Substitutions in a nanobody modelled against a dimethyladenosine transferase

The target was a dimethyladenosine transferase from Actinomycetota, or possibly one domain of it.

Target sequence: MAKPTQRSVSVERLIAAPAEKIFAVLTDPRRHCEIDGSGTLARLTTSNAPLTLGSTFSMRIKVGVSYTVKNRVLEFEENRLITWAHWQGQRWSYQLEPQPGGATLVRETFDWSTAKLPRSVELIGAHRKNVPNMEKTLERLAALVEAPADGD

Starting nanobody, numbered sequentially rather than by an antibody scheme: QLQLVESGGGLVQAGGSLRLSCTASGFTYRMGWFRQGPGKEREFVASISYYGEFTDYADSVKGRFTISRDNAKNTLYLQMNSLKSEDTAVYYCAAVQVTTGRAVDSEDGYDYWGKGTRVTVSS

Computed backbone of the complex, before any changes:
């Protein structure tokens, strides 16, 4: 039986691009469908692009049935950090650590410790399913921001 | 190819402190500590990014353990304070030379492993 005491997961990837270029994608919710590793983001429905602290955006999700999720940006540091919360309270964060030579280490975190119903997240297995999806999101983010001469 | 050598394990009284070290034979990006207690699966303890801006701790060690690294010496540290009998384990150093979008708190996220150093906490 999975141990539910730790309620966050993180994935990191070194991306061969400056933090500013990566962050520009993360703060543009129109680009989120391009990098979504889950295969469930159908389209942007509402947005305050570019995202800043307090911005809201909504996405249409399709997982057999379709529904709309609302998000609000709760943490924001230009080119360093963006966190948004799902309306049910779980949080997605992107943290950027510039590296020597112009690359950036990008950490994606899913945190359901702040969810209204954290055990419901665990019951449907979202916490374990999200790790491969988060890895795919970082892979797609890398492909999007790395110039073709950098290894596309 | 990359070699990781742990040191600093030993016998310590409950409530005591111990500092583990791990020396890498070359460059590493993320490094971490895992442990395996008697009859248990190996579990995540802590991890740290190259410049130390991203650190992670298992809930069971938060506030008691501190991970750090000295990149000039290719050395990873784990300062363990307020030790409990449940901290008794073989502690393993782990590392990644190339970061390709992996989970930071899973064994699958690390390519290189040390042989481990034993820590015994007596009551």
């Amino acid at each position: 039986m999975a141990k539910p005491t730790q309620r966050s997961v993180s994935v990191e990837r070194l991306i061969a691009a400056p933090a500013e270029k990566i962050f520009a994608v993360l703060t543009d919710p129109r680009r989120h469908c391009e990098i979504d590793g889950s295969g469930t983001l159908a389209r942007l429905t509402t947005s305050n692009a570019p995202l800043t602290l307090g911005s809201t955006f909504s996405m249409r999700i399709k997982v057999g049935v379709s529904y709309t999720v609302k998000n609000r940006v709760l943490e924001f540091e230009e080119n360093r950090l963006i966190t948004w919360a799902h309306w049910q309270g779980q949080r997605w964060s992107y943290q950027l650590e510039p590296q020597p030579g112009g690359a950036t280490l990008v950490r994606e975190t899913f945190d359901w410790s702040t969810a209204k119903l954290p055990r419901s997240v665990e019951l449907i297995g979202a916490h374990r399913k999200n790790v491969p999806n988060m890895e795919k999101t970082l892979e797609r983010l890398a492909a999007l921001v790395e110039a073709p001469a950098d290894g596309d | 190819q990359l070699q990781l050598v742990e040191s600093g394990g030993g016998l310590v009284q409950a409530g005591g402190s111990l500092r583990l070290s791990c020396t890498a034979s070359g460059f590493t990006y993320r490094m971490g500590w895992f442990r395996q207690g008697p009859g248990k699966e190996r579990e995540f303890v802590a991890s740290i990014s190259y410049y130390g801006e991203f650190t992670d701790y298992a809930d069971s060690v938060k506030g008691r353990f501190t991970i750090s690294r000295d990149n000039a010496k290719n050395t990873l540290y784990l300062q363990m304070n307020s030790l409990k009998s449940e901290d008794t384990a073989v502690y393993y150093c782990a590392a990644v030379q190339v970061t390709t979008g992996r989970a930071v708190d899973s064994e699958d996220g690390y390519d290189y492993w040390g042989k481990g150093t034993r820590v015994t906490v007596s009551s």

All structures and binding effects described here were predicted by computation, and none was measured in the laboratory.

In trial 1, changing Tyr51 to Phe in the nanobody's CDR2 gave a poorer predicted binder than the parent, meaning the best design so far, here the starting sequence. The substitution removed only a hydroxyl group, but neither nanobody could be placed reliably on the target, so no contact could account for the result.

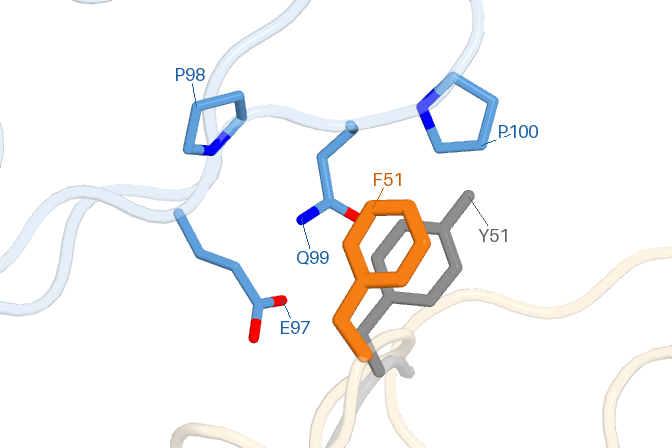
Binder Tyr51 to Phe, with the old side chain in gray, the new one in orange and target Glu97, Pro98, Gln99 and Pro100 in blue. In every panel, a dashed line is a polar contact in that particular model; the text counts only contacts that most of the models share.

Trial 2 combined Gly52 to Ser with Asp56 to Tyr and produced a predicted loss. In and beside CDR2, a flexible glycine acquired a side chain and a small acid became a bulky aromatic residue. The binding mode remained uncertain, and the two effects could not be separated.

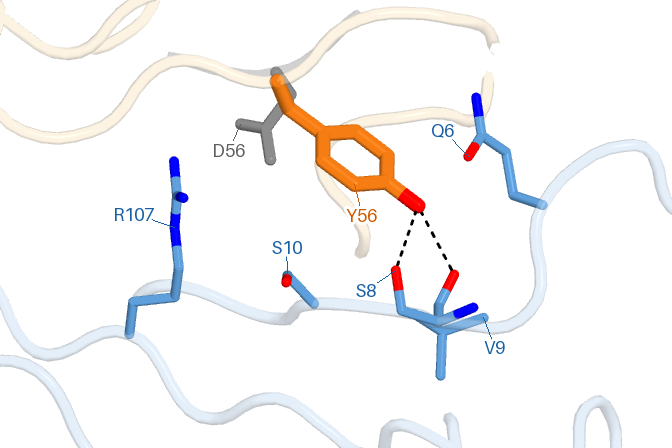
Binder Asp56 to Tyr, shown with target Gln6, Ser8, Val9, Ser10 and Arg107.

Glu53 to Asp, in trial 3, was predicted to be harmless but offered no advantage, and the parent was kept. This CDR2 variant did adopt a defined position, in which Asp53 formed a salt bridge with target Arg80 and lay against target Glu97, hydrogen bonding to it through the binder backbone. Repulsion between the neighbouring carboxylates of Asp53 and Glu97 may have offset these contacts.

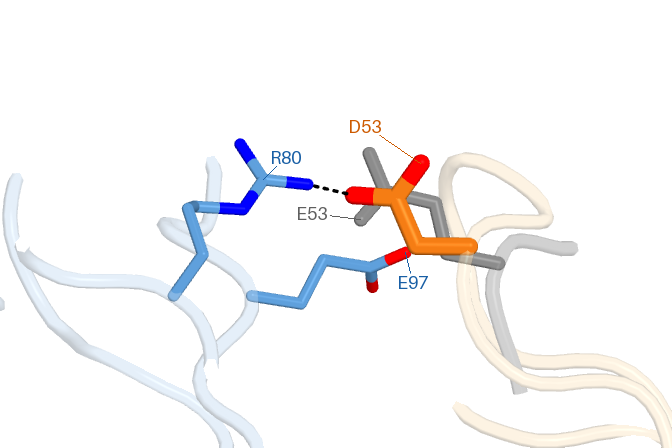
Binder Glu53 to Asp, shown with target Arg80 and Glu97.

The modelled interaction got weaker in trial 4, which changed binder Asp56 to Asn. The amide preserved size while removing charge, hinting that the charge was useful, although neither design had a dependable placement in which to check this.

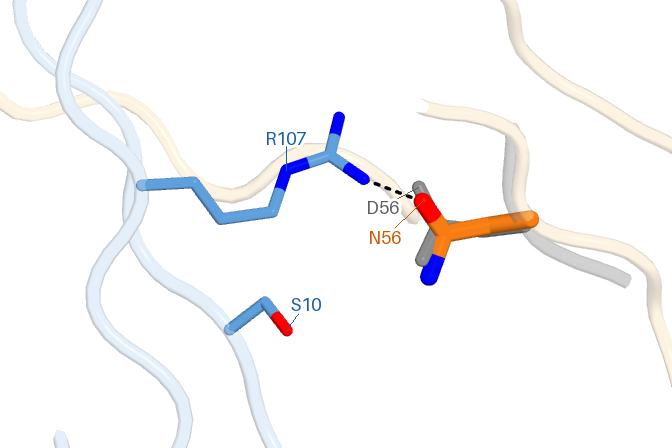
Binder Asp56 to Asn, with target Ser10 and Arg107.

Trial 5, Arg102 to Asp in CDR3, left predicted binding essentially unchanged and was not retained. With the nanobody's position still unresolved, this charge reversal said little about what the site would prefer in a formed interface.

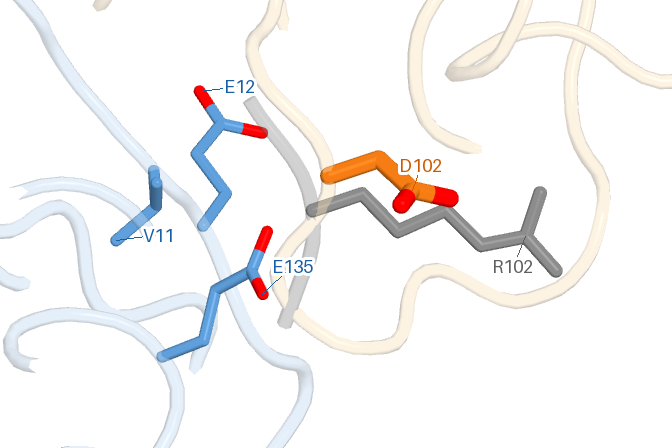
Binder Arg102 to Asp, with target Val11, Glu12 and Glu135.

In trial 6, binder Glu53 was changed to Thr, and the modelled interface improved. The nanobody now had a defined position, with Thr53 resting against Glu97 on a target strand and hydrogen bonding to it through both backbone and side chain. Unlike Glu or Asp, threonine can donate a hydrogen bond to a carboxylate without bringing a like charge, which probably explained its advantage. This variant became the parent.

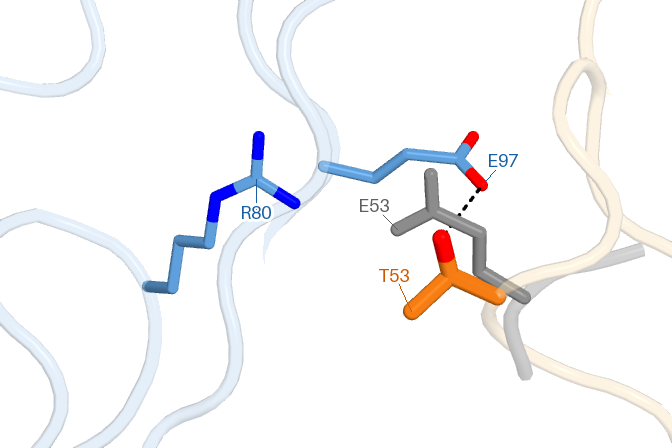
Binder Glu53 to Thr, shown with target Arg80 and Glu97.

Trial 7 paired Phe27 to Ile with Asp56 to Ala, at a large predicted loss. In the parent, Phe27 of CDR1 lay against Pro100 in a target loop, and Asp56 formed a salt bridge with target Arg107. The variant could no longer be positioned with confidence. Removing the ring, the charge or both could have been responsible; a role for the charge would agree with trials 2 and 4.

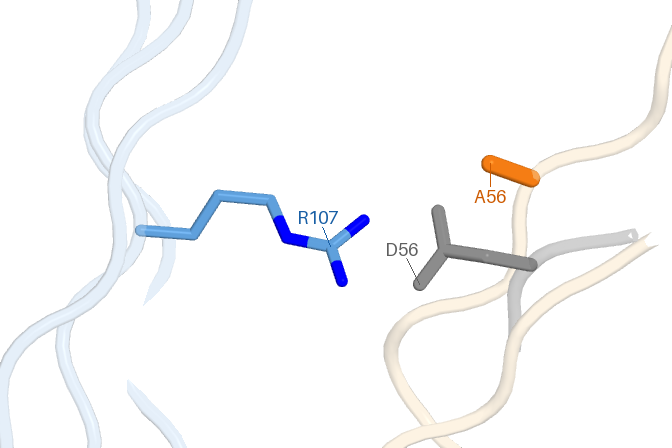
Binder Asp56 to Ala, with target Arg107.

Ser49 to Thr, in trial 8, was predicted to be very harmful. The serine, in CDR2, had hydrogen bonded to target Glu97, whereas the variant had no reliable binding mode. Because threonine retains a hydroxyl, its extra methyl group may have crowded the site or turned that hydroxyl away.

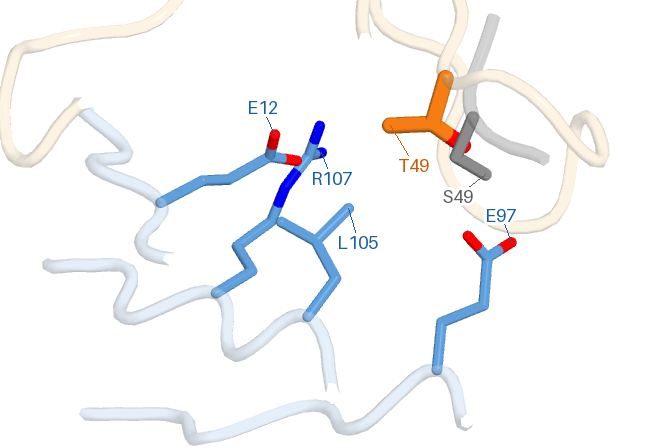
Binder Ser49 to Thr, with target Glu12, Glu97, Leu105 and Arg107.

Trial 9 changed Tyr29 to Phe in CDR1 and yielded a much poorer predicted binder. The tyrosine had packed against target Leu14 and Gln99, and without its hydroxyl the nanobody's placement became uncertain. No hydrogen bond to the target had been seen for that group, so the contacts did not explain the size of the effect.

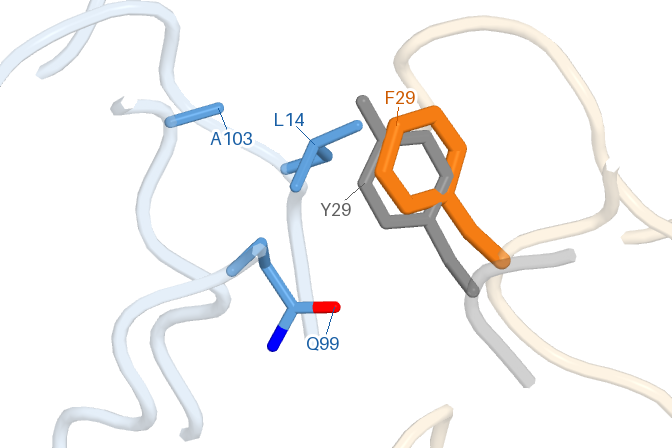
Binder Tyr29 to Phe, shown with target Leu14, Gln99 and Ala103.

With binder Arg102 changed to Asn in trial 10, the modelled interface deteriorated. Arg102 had made a main-chain hydrogen bond to the backbone of target Glu12, a strand residue that Asn102 only grazed. As this bond did not involve the arginine side chain, the substitution may have acted by altering the local shape of CDR3.

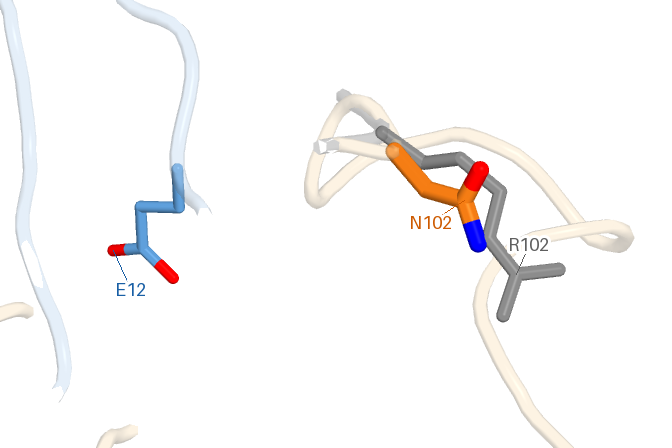
Binder Arg102 to Asn, with target Glu12.

Trial 11, binder Tyr29 to Val, brought a predicted gain. Where tyrosine had touched target Leu14 and Gln99, valine contacted Gln99 and Leu105, and binder Thr99 gained a backbone-to-backbone hydrogen bond with Leu14. A compact, branched side chain may have suited this partly hydrophobic patch better than either aromatic ring. Val29 was carried forward alongside Thr53.

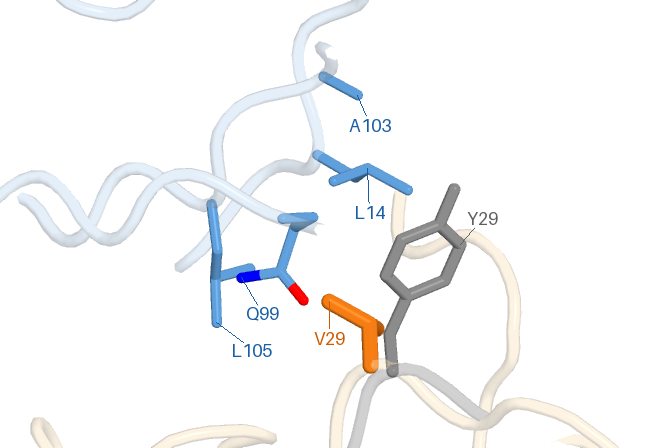
Binder Tyr29 to Val, shown with target Leu14, Gln99, Ala103 and Leu105.

In trial 12, Val29 to Phe together with Phe54 to Pro weakened the modelled interaction. Phe54 of CDR2 had covered target Gln95, Leu96, Glu97, Leu105 and Arg107, but proline reached only Arg107, while Phe29 kept Leu105 and lost Gln99. The nanobody shifted, separating its Phe27 from target Pro100 and breaking the hydrogen bonds from its Ser49 and Tyr50 to Glu97. New contacts by binder Tyr51, Thr99 and Val104 evidently did not compensate. Proline may have distorted CDR2 as well as covering less surface, but Phe29 had already been unfavorable alone.

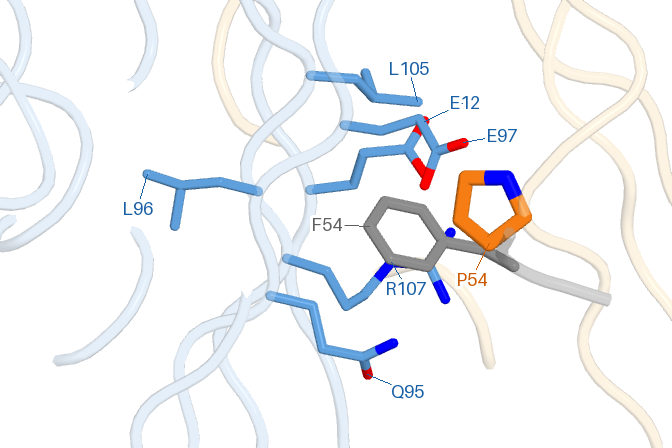
Binder Phe54 to Pro, with target Glu12, Gln95, Leu96, Glu97, Leu105 and Arg107.

Trial 13 introduced Phe54 to Tyr and Thr100 to Lys, a combination predicted to be harmful. Tyr54 preserved the ring's packing and added hydrogen bonds to the target backbone at Gln95, Leu96 and Glu97. However, Lys100 in CDR3 merely rested against target Arg13, where Thr100 had made a backbone hydrogen bond, and binder Gly52 lost its backbone bond to Glu97. These losses may have outweighed the new bonds, though neither substitution was tested separately.

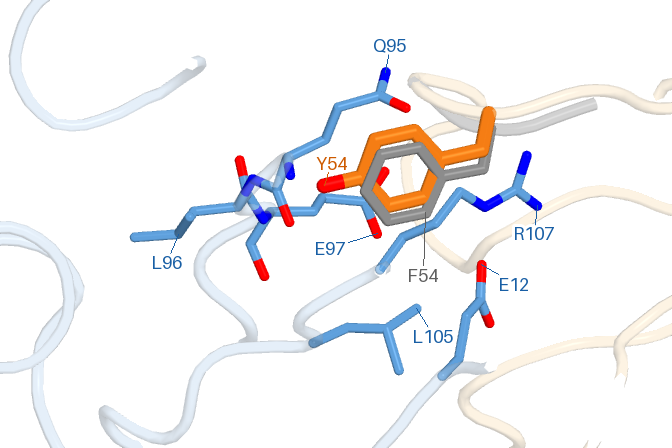
Binder Phe54 to Tyr, with target Glu12, Gln95, Leu96, Glu97, Leu105 and Arg107.

Arg30 to Lys and Arg102 to Thr, made together in trial 14, gave a better predicted binder. Lys30 in CDR1 kept the salt bridge to target Glu12 and also packed against it, despite lying near the like charge of target Arg107. Thr102 preserved the main-chain bond with Glu12. Binder Val104 gained packing and a main-chain hydrogen bond with target Ser10, while binder Thr99 exchanged its bond with Leu14 for packing. Threonine favors extended backbones more than asparagine does and may have helped CDR3 lie along the target strand, but the credit could not be divided. Both substitutions entered the parent.

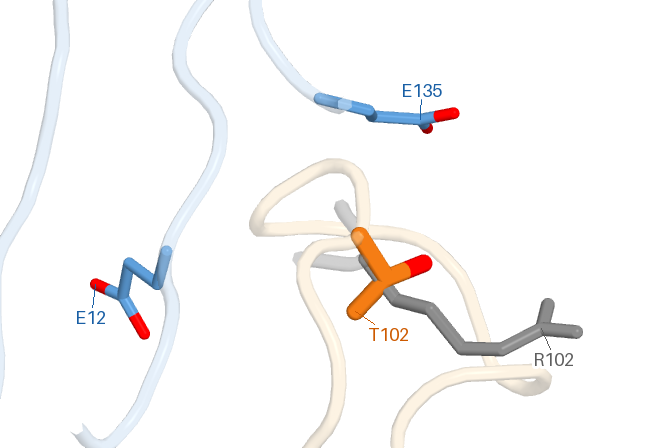
Binder Arg102 to Thr, shown with target Glu12 and Glu135.

The modelled interface deteriorated sharply in trial 15, which combined binder Tyr50 to Met with Val104 to Met. Met50 still touched target Pro100 but lacked the backbone hydrogen bond to Glu97. Met104 kept contact with target Glu12, losing valine's main-chain bond with Ser10 and its packing against Ser10 and Arg107. Although binder Asp59 gained a hydrogen bond to target Gln6, the flexible methionines may have supported the backbone contacts of CDR2 and CDR3 less well.

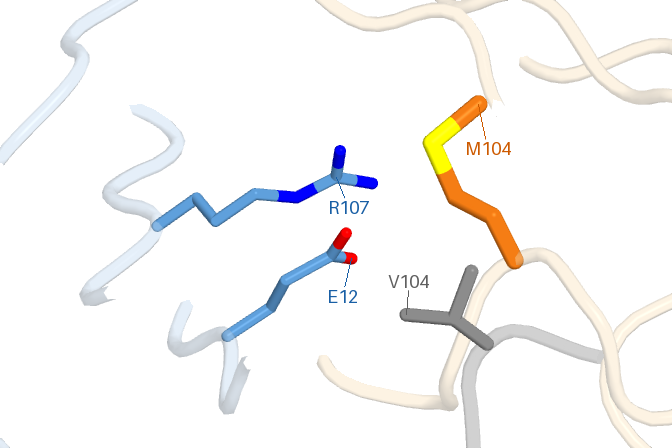
Binder Val104 to Met, with the old binder superimposed on the new pose, shown with target Glu12 and Arg107.

Trial 16 changed binder Val29 to Phe and Tyr50 to Arg, and the predicted loss was large. In this parent Val29 contacted target Leu14, Gln99 and Leu105, whereas Phe29 missed Leu105. Arg50 retained the tyrosine's backbone bond to target Glu97 and its contact with Pro100, but binder Phe54 no longer lay against Glu97. These modest changes did not fully explain the outcome, although it matched the poor showing of every other variant containing Phe29.

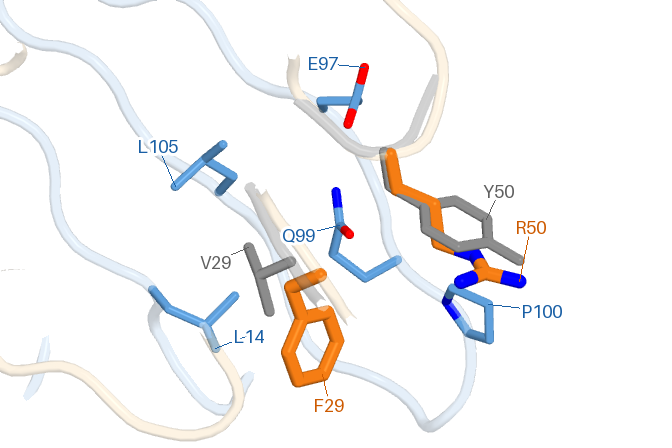
Binder Val29 to Phe and Tyr50 to Arg, with target Leu14, Glu97, Gln99, Pro100 and Leu105.

The best design overall came from trial 14 and carried Tyr29 to Val, Arg30 to Lys, Glu53 to Thr and Arg102 to Thr. It was a far better predicted binder than the starting nanobody, and its interface was modelled with moderate confidence.

Final sequence: QLQLVESGGGLVQAGGSLRLSCTASGFTVKMGWFRQGPGKEREFVASISYYGTFTDYADSVKGRFTISRDNAKNTLYLQMNSLKSEDTAVYYCAAVQVTTGTAVDSEDGYDYWGKGTRVTVSS

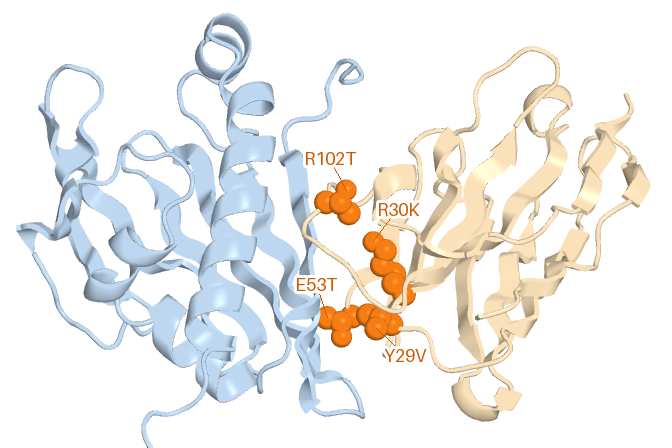
The whole final complex, with the target in pale blue, the binder in pale orange and the side chains that differ from the start as orange spheres.

Taken together, the predictions favored a binder that surrounded target Glu97 with neutral hydrogen bond donors, namely Ser49, Thr53 and the backbone from Tyr50 to Thr53. Aromatic binder residues flanked this site, with Phe27, Tyr50 and Tyr51 against target Pro100 and Phe54 spread over the adjacent strands. A compact valine suited position 29, beside target Leu14, Gln99 and Leu105. Charges were matched by Lys30 opposite target Glu12 and Asp56 opposite target Arg107, while the branched residues Thr102 and Val104 paired with the target backbone at Glu12 and Ser10. The predictions argued against an acid at binder position 53, Phe at 29 or 51, Thr at 49, Asn at 102 and removal of the charge at 56. Replacements of Phe27, Tyr50, Gly52, Phe54, Thr100 and Val104 also fared poorly, but were tried only in pairs, which left their individual requirements less certain.